The target is the Rap1a immunity protein domain-containing protein from Enterobacterales.

Target sequence: MNAKYISCALFFSFLLPAEAKFYDGQQLYQYAQEYKKAEQGGRSKPGNQLQTGVFIGYVASVIDAYGDEGAQVFCQPNGRLQTYADVVYKYLNDNPNQRVNSAESLVIAAMQESFRCKEPPKWMSNK

Starting minibinder: SELRELLEKALKALEKIDAKGFEGVEEEDLEEAKEAMEKAIKKAEELIREGSPNILLLRWLKGVLQFGVQQVEDGVANHYFVMAAVEHVLSR

This is the structural model for those sequences.
Amino acid sequence: MNAKYISCALFFSFLLPAEAKFYDGQQLYQYAQEYKKAEQGGRSKPGNQLQTGVFIGYVASVIDAYGDEGAQVFCQPNGRLQTYADVVYKYLNDNPNQRVNSAESLVIAAMQESFRCKEPPKWMSNK
Amino acid sequence: SELRELLEKALKALEKIDAKGFEGVEEEDLEEAKEAMEKAIKKAEELIREGSPNILLLRWLKGVLQFGVQQVEDGVANHYFVMAAVEHVLSR
């Protein structure tokens, strides 16, 4: 009977989605690599399914809050979530020195690089 | 809760698709899974609008389900991460 260890493992795994705002870019990149393995490997290299889901869901949550339908920190067109997940992966992959920054800021930066609004958001233009 | 019941229904529908495999799956199976995930999305959106204390988890779950709907619409069986994510939430 090792319920104590099972509880600790489940608690840790459970915290990852709820604690997404505490991830840095290194942790986000690890999950992004699992997403890319699943995408590139097809059936033969499925990758870690939970970590893939964490990455996809996290990207979607940031877009929902800050994107075209949210605060408009960036302005993505209507499109597929896979496209935006790939944009975030590429940004993380191409910018290893930026991975020390928070996961949220890196998703925003990646999306801003590809999908600028015509005007800056109000909170960014105060300078 | 209603969200848990909708997620359980979505999980069962996705498990049915997985068990049948690509050649065994029928259009009705795909529509059942899509409908179940869409209902769960609508409920998550409702809870977000009501100011649920679990707003970050709900936004995350909504995103995973939306991606799952897109995969089903493409007729592709790359929905395993949706099943894993839903099962993870249900284990709470």

All structures and binding effects here are computed estimates that only experiments could confirm.

Q: Round 1 pairs F22→W, in a binder loop, with F67→H, in helix 3. How does it fare?

A: It ranks about the same, so the starting design remains the parent. W22 rests against target R43, which F22 only grazed. H67 keeps the phenylalanine's contacts with target I56 and Q82 but loses L81, and the binder shifts. A gain may offset a loss, though neither mutation is tested alone.

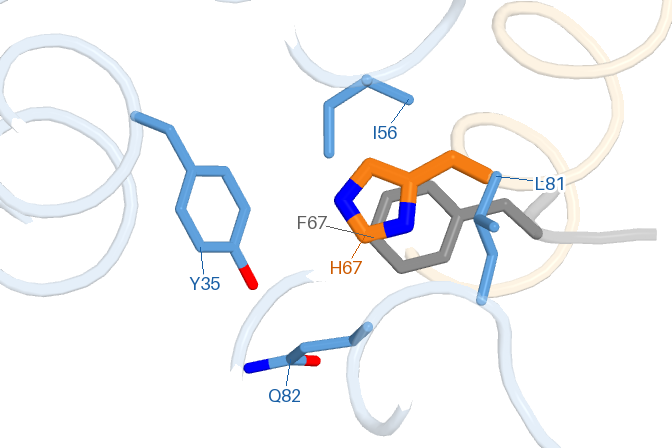
F67→H is shown with the old side chain in gray, the new one in orange, and target Y35, I56, L81 and Q82 in blue. Here and below, any dashes link polar atoms that lie close in one sampled model; some don't hold up in repeat predictions, and the text doesn't count them.

Q: What happens in round 2, with F22→E in the loop and Y80→L in helix 4?

A: Predicted affinity increases, and both mutations are carried forward. The binder repositions, leaving E22 without a stable partner, while the smaller L80 lies against target Q49 as the tyrosine did. These contacts alone do not explain the gain.

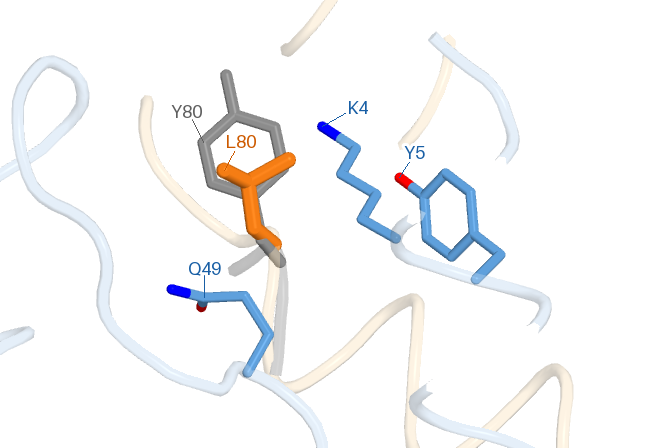
Y80→L is shown with target K4, Y5 and Q49.

Q: Round 3 keeps E22 and makes the reversal L80→Y. Does it matter?

A: The design ranks lower, so leucine stays. Either side chain meets target Q49, but with tyrosine the binder moves: E22 gains a salt bridge to target R43, and F67 loses target L81. This isolates leucine as the better residue in this parent, perhaps through how the binder sits.

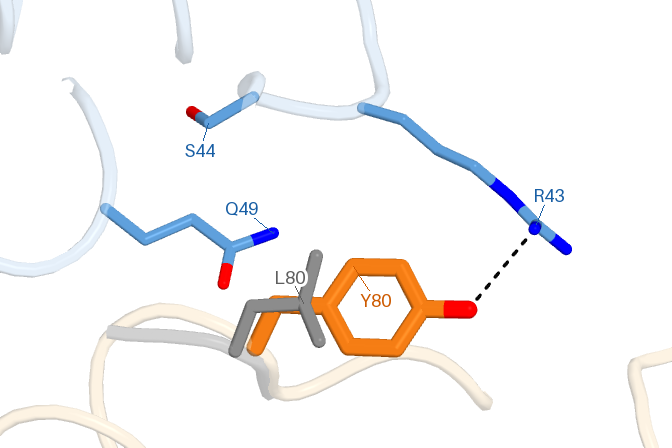
L80→Y is shown near target R43, S44 and Q49, with the old binder laid onto the new pose.

Q: How does F81→W, in helix 4, do in round 4?

A: The predicted effect is negative. Binder F81 lies against target Q49, T52, G53 and I56, and its backbone hydrogen-bonds to Q49. Tryptophan keeps that bond and reaches target A38 but loses G53. Its larger ring system may fit this patch less well.

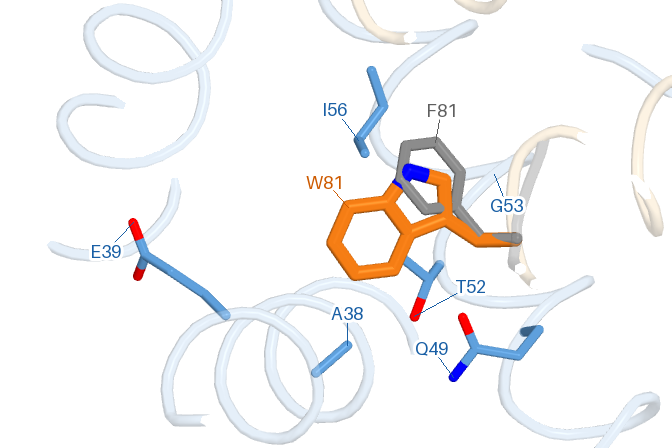
F81→W is shown among target A38, Q49, T52, G53 and I56.

Q: Round 5 combines F81→L and H88→F, both in helix 4. What follows?

A: By the model, this design is far less likely to bind. In the parent, F81 covers the patch around target T52, and H88 leans on target L50. The variant cannot be placed reliably, so its contacts are unknown, and neither mutation can be singled out.

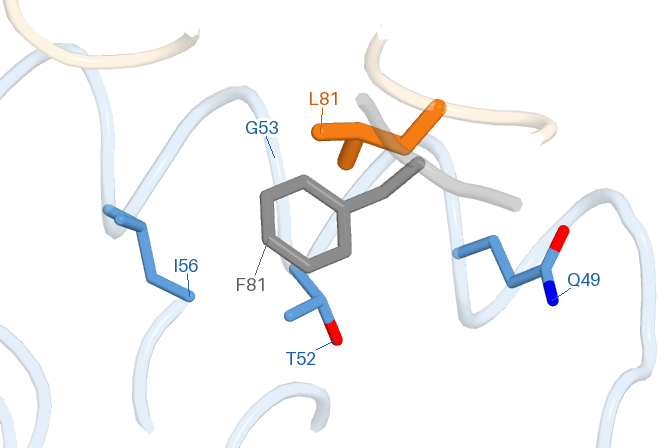
F81→L is shown with target Q49, T52, G53 and I56.

Q: In round 6, F67→Y adds a hydroxyl to a ring in helix 3. What is the effect?

A: Predicted affinity decreases sharply. Binder F67 nestles against target I56, L81 and Q82, whereas the tyrosine variant has no dependable binding geometry. The hydroxyl may lack room or a hydrogen-bond partner in this largely nonpolar spot.

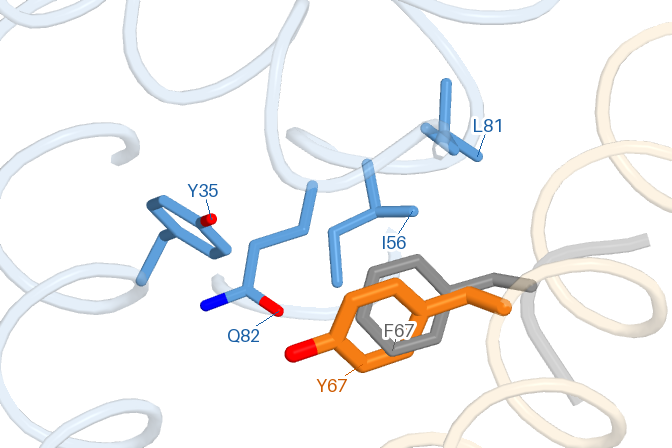
F67→Y is shown beside target Y35, I56, L81 and Q82.

Q: What about round 7, with D74→Q in helix 3 and H88→M in helix 4?

A: The pair is computed to be strongly unfavorable. It removes the charge that paired with target R80 and the ring that touched target L50. Either loss could matter, but the modelled complex is too uncertain to show what the new side chains do.

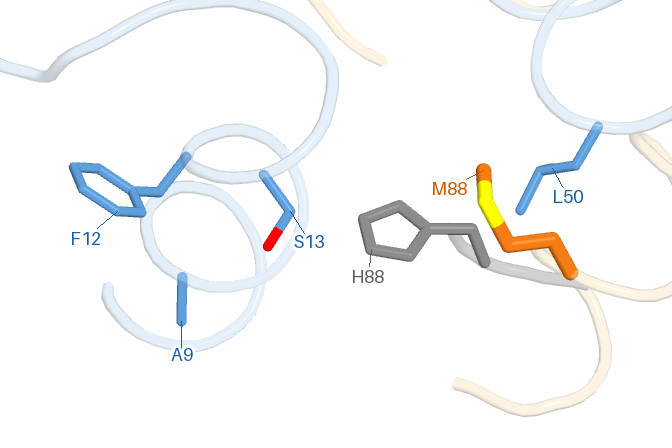
H88→M is shown with target A9, F12, S13 and L50.

Q: Round 8 makes W60→M in helix 3. Where does it rank?

A: It ranks higher and becomes the parent. Tryptophan lay over target G53, V54 and G57 and hydrogen-bonded to the backbone of G53 and V54. Methionine gives up that bonding and settles against target V54, G57 and Y58. A long, flexible side chain may follow this helical surface better than a rigid ring.

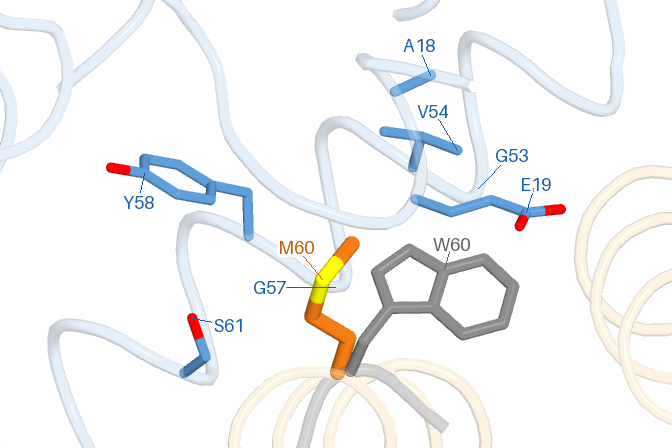
W60→M is shown against target G53, V54, G57, Y58 and S61.

Q: Round 9 changes helix 4 with F81→L and A84→V. What is the result?

A: Predicted affinity decreases. The leucine still touches target Q49 and T52, but loses G53 and the backbone hydrogen bond to Q49. Binder position 84 trades target Q49 for L50. A looser hold on Q49 is a plausible cause, and either mutation could contribute.

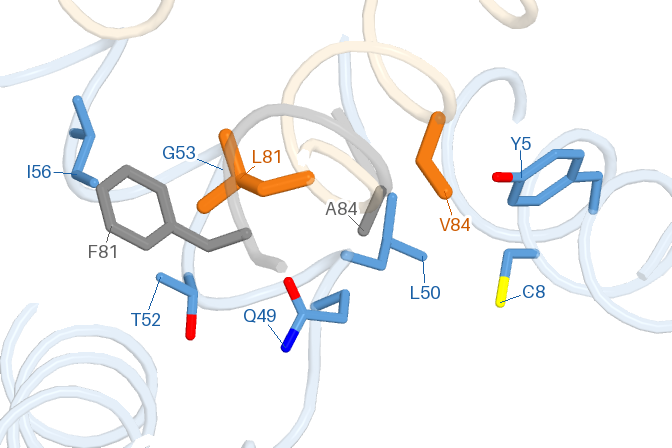
F81→L and A84→V are shown with target Q49, L50, T52, G53 and I56.

Q: What does R59→T, in helix 3, do in round 10?

A: Its predicted effect is strongly negative. Binder R59 touches target S61 and forms a salt bridge with D64. Threonine touches both but has no charge to offer. The binder also shifts, and its R92 loses a salt bridge to target E19, while F67 picks up target Y35. Touching the aspartate seems no substitute for pairing with its charge.

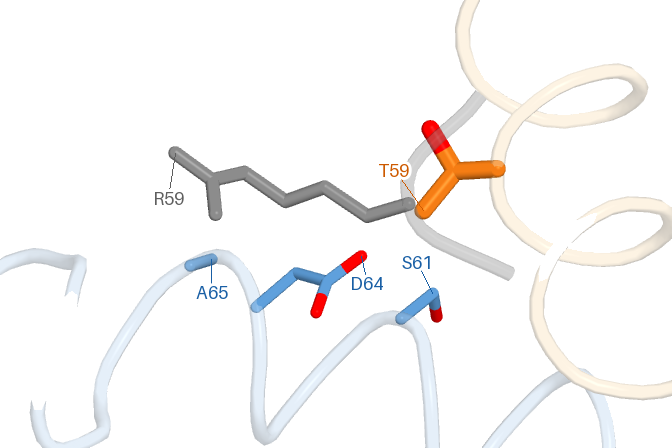
R59→T is shown beside target S61, D64 and A65.

Q: Round 11 brings D18→E in helix 1 and Q70→I in helix 3. How do they compare with the parent?

A: Together they rank far lower. Binder D18 had a salt bridge to target R43, which E18 fails to keep despite its identical charge. I70 still lies along target R80, but its nonpolar side chain cannot make glutamine's hydrogen bond to the backbone of target L81. The pose changes too, and the two effects cannot be separated.

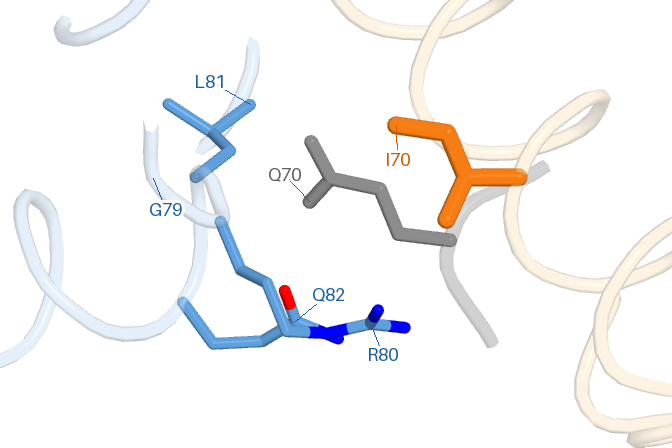
Q70→I is shown with target G79, R80, L81 and Q82.

Q: In round 12, A84→G removes a methyl group from helix 4. What happens?

A: The design is much less likely to bind, by the model. Alanine rested on target Q49, while glycine makes no lasting contact. The binder moves, losing F81's backbone hydrogen bond to Q49 and R92's salt bridge to target E19. The methyl may help seat the helix, which glycine could also destabilize.

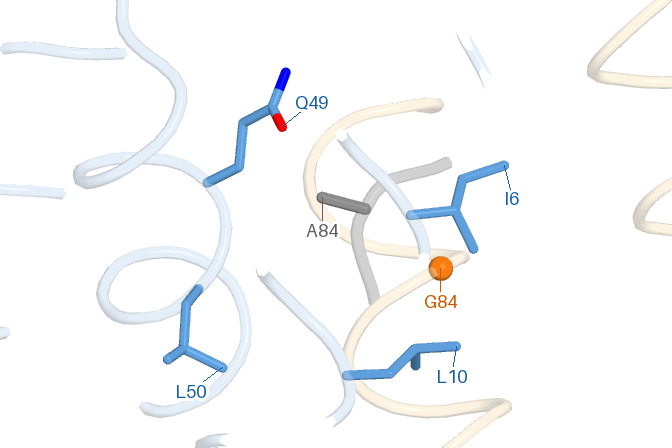
A84→G is shown near target I6, L10, Q49 and L50.

Q: Round 13 makes M60→V in helix 3 and R92→V at the binder's C terminus. What is the outcome?

A: Predicted affinity decreases steeply. V60 retains only target G57, losing V54 and Y58, and V92 drops the salt bridge to target E19. Valine is probably too short to span methionine's patch, although the lost charge could also account for the result.

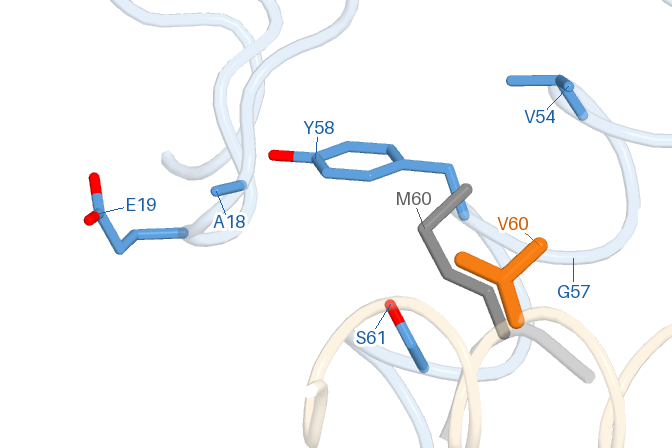
M60→V is shown with target V54, G57, Y58 and S61.

Q: How does round 14 turn out, with R59→P in helix 3?

A: The mutation is computed to be highly unfavorable. Proline only brushes target G57 and S61, and the bridge to D64 disappears. In the altered pose, binder E73 pairs with target R80, while binder R92 parts from target E19. As with threonine, the missing charge is a likely cause, and proline may also distort the helix.

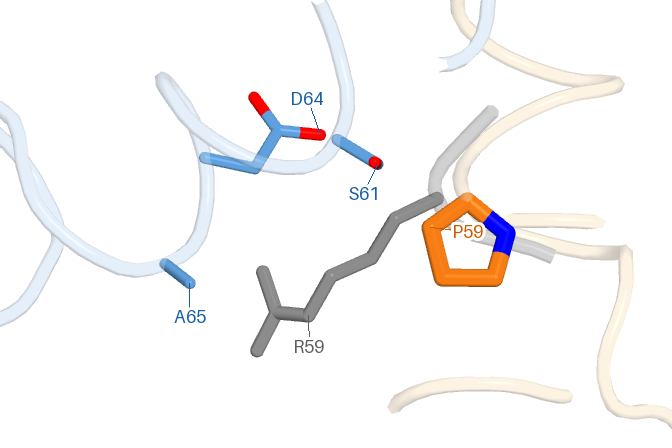
R59→P is shown beside target S61, D64 and A65.

Q: Round 15 puts two aromatic residues in helix 3, through L56→F and D74→Y. What is their effect?

A: The variant ranks lower. Binder position 56 moves its contact from target A20 to Y58, and Y74 lies against target R80 where aspartate formed a salt bridge. Losing that charge pair would fit round 7 too, but neither round isolates it.

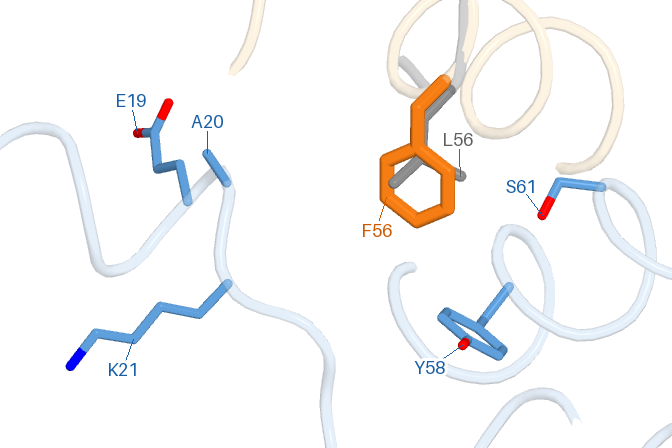
L56→F is shown among target E19, A20, K21, Y58 and S61.

Q: What comes of F67→L, in helix 3, in round 16?

A: The predicted effect is large and negative. The model finds no trustworthy arrangement to compare with F67's contacts at target I56, L81 and Q82. Since histidine was tolerated alongside F22→W and tyrosine was not tolerated, this site may prefer a flat ring of limited length.

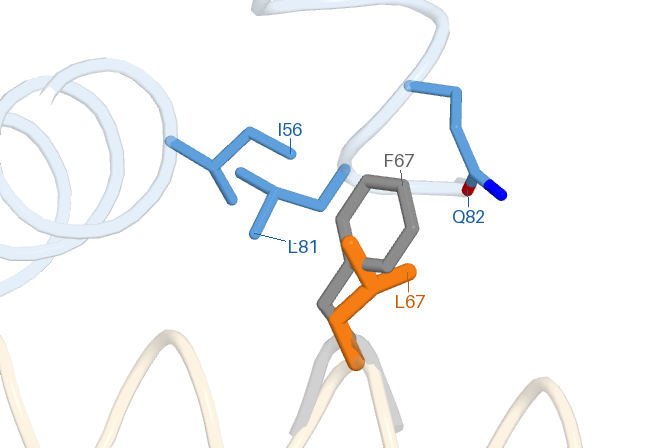
F67→L is shown with target I56, L81 and Q82.

Q: Round 17 makes A85→Y in helix 4. How does the design respond?

A: Predicted affinity increases greatly, making this the new parent. Alanine scarcely reached target L50, whereas tyrosine lies on target G53 and V54. Glycine has no side chain, so it leaves a flat stretch of helix that a broad ring can cover, which probably explains the gain.

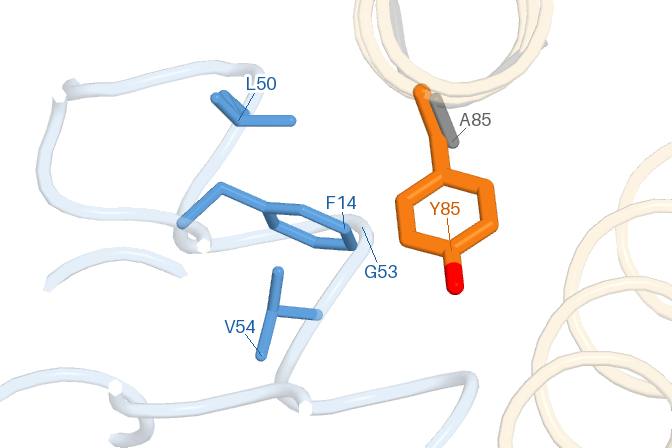
A85→Y is shown near target F14, L50, G53 and V54.

Q: With Y85 in place, what does F81→I do in round 18?

A: The predicted effect is neutral, and the parent keeps F81. Isoleucine holds target Q49 and T52 but loses G53, I56 and the backbone hydrogen bond to Q49. Binder F67 also loses target L81. Y85, one helical turn away, may make these losses affordable, but isoleucine has not been tried without it.

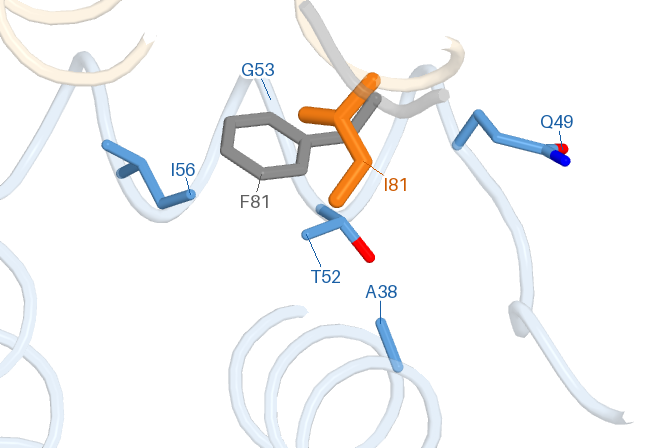
F81→I is shown among target A38, Q49, T52, G53 and I56.

Q: Round 19 combines L80→Y with F81→I. Where does this pair rank?

A: It ranks about level with the parent and is not adopted. Binder position 80 keeps target Q49 and trades R43 for K45, while I81 touches only target T52. Binder F67 and N78 lose target L81 and R43, respectively. The contacts do not explain why this costs so little, but the contrast with round 3 suggests that a mutation's effect depends on its neighbors.

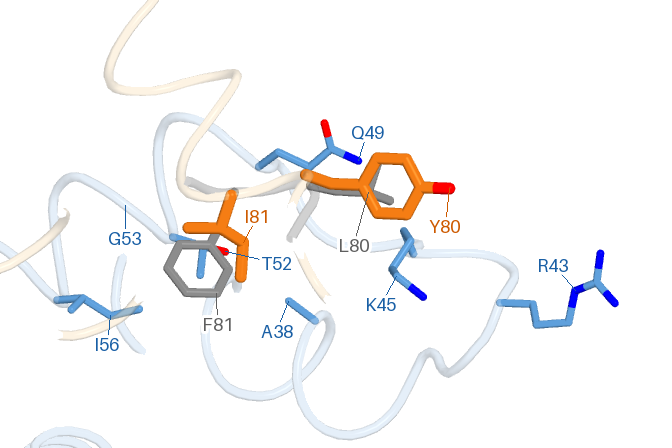
F81→I and L80→Y are shown with target R43, K45, Q49, T52 and I56.

The best design overall comes from round 17. It carries F22→E, W60→M, Y80→L and A85→Y, ranks far higher than the start, and has a confidently predicted interface.

Final sequence: SELRELLEKALKALEKIDAKGEEGVEEEDLEEAKEAMEKAIKKAEELIREGSPNILLLRMLKGVLQFGVQQVEDGVANHLFVMAYVEHVLSR

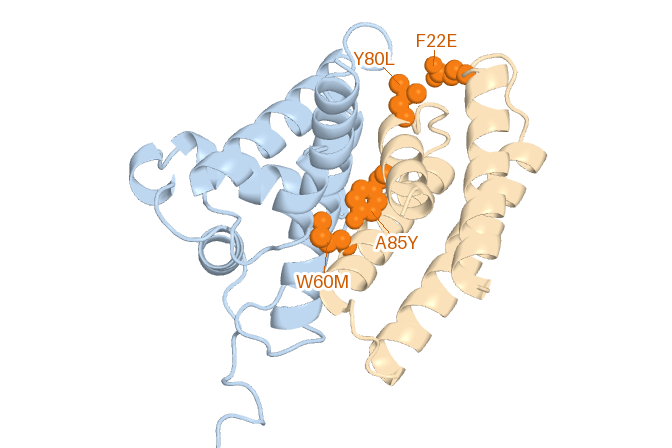
The final complex is shown with the target in pale blue, the binder in pale orange, and side chains that differ from the start as orange spheres.

The predictions favor a binder whose helices 3 and 4 cover the target helix from Q49 to Y58 with closely fitting side chains. On the binder, that means flexible methionine at 60, phenylalanine at 67, small alanine at 84 and, for the largest gain, tyrosine at 85 over target G53 and V54. Leucine at 80 and phenylalanine at 81 suit the surface around target Q49, though with Y85 present, isoleucine at 81 is tolerated, with or without tyrosine at 80.

Around this core, the predictions favor complementary polar groups, most clearly binder R59 opposite target D64, which binder K62 also pairs with. Evidence from paired mutations alone supports keeping binder D18 for target R43, D74 for target R80, Q70 for the backbone of target L81, and H88 for target L50. The single changes they advise against are threonine or proline at 59, tyrosine or leucine at 67, tryptophan at 81 and glycine at 84.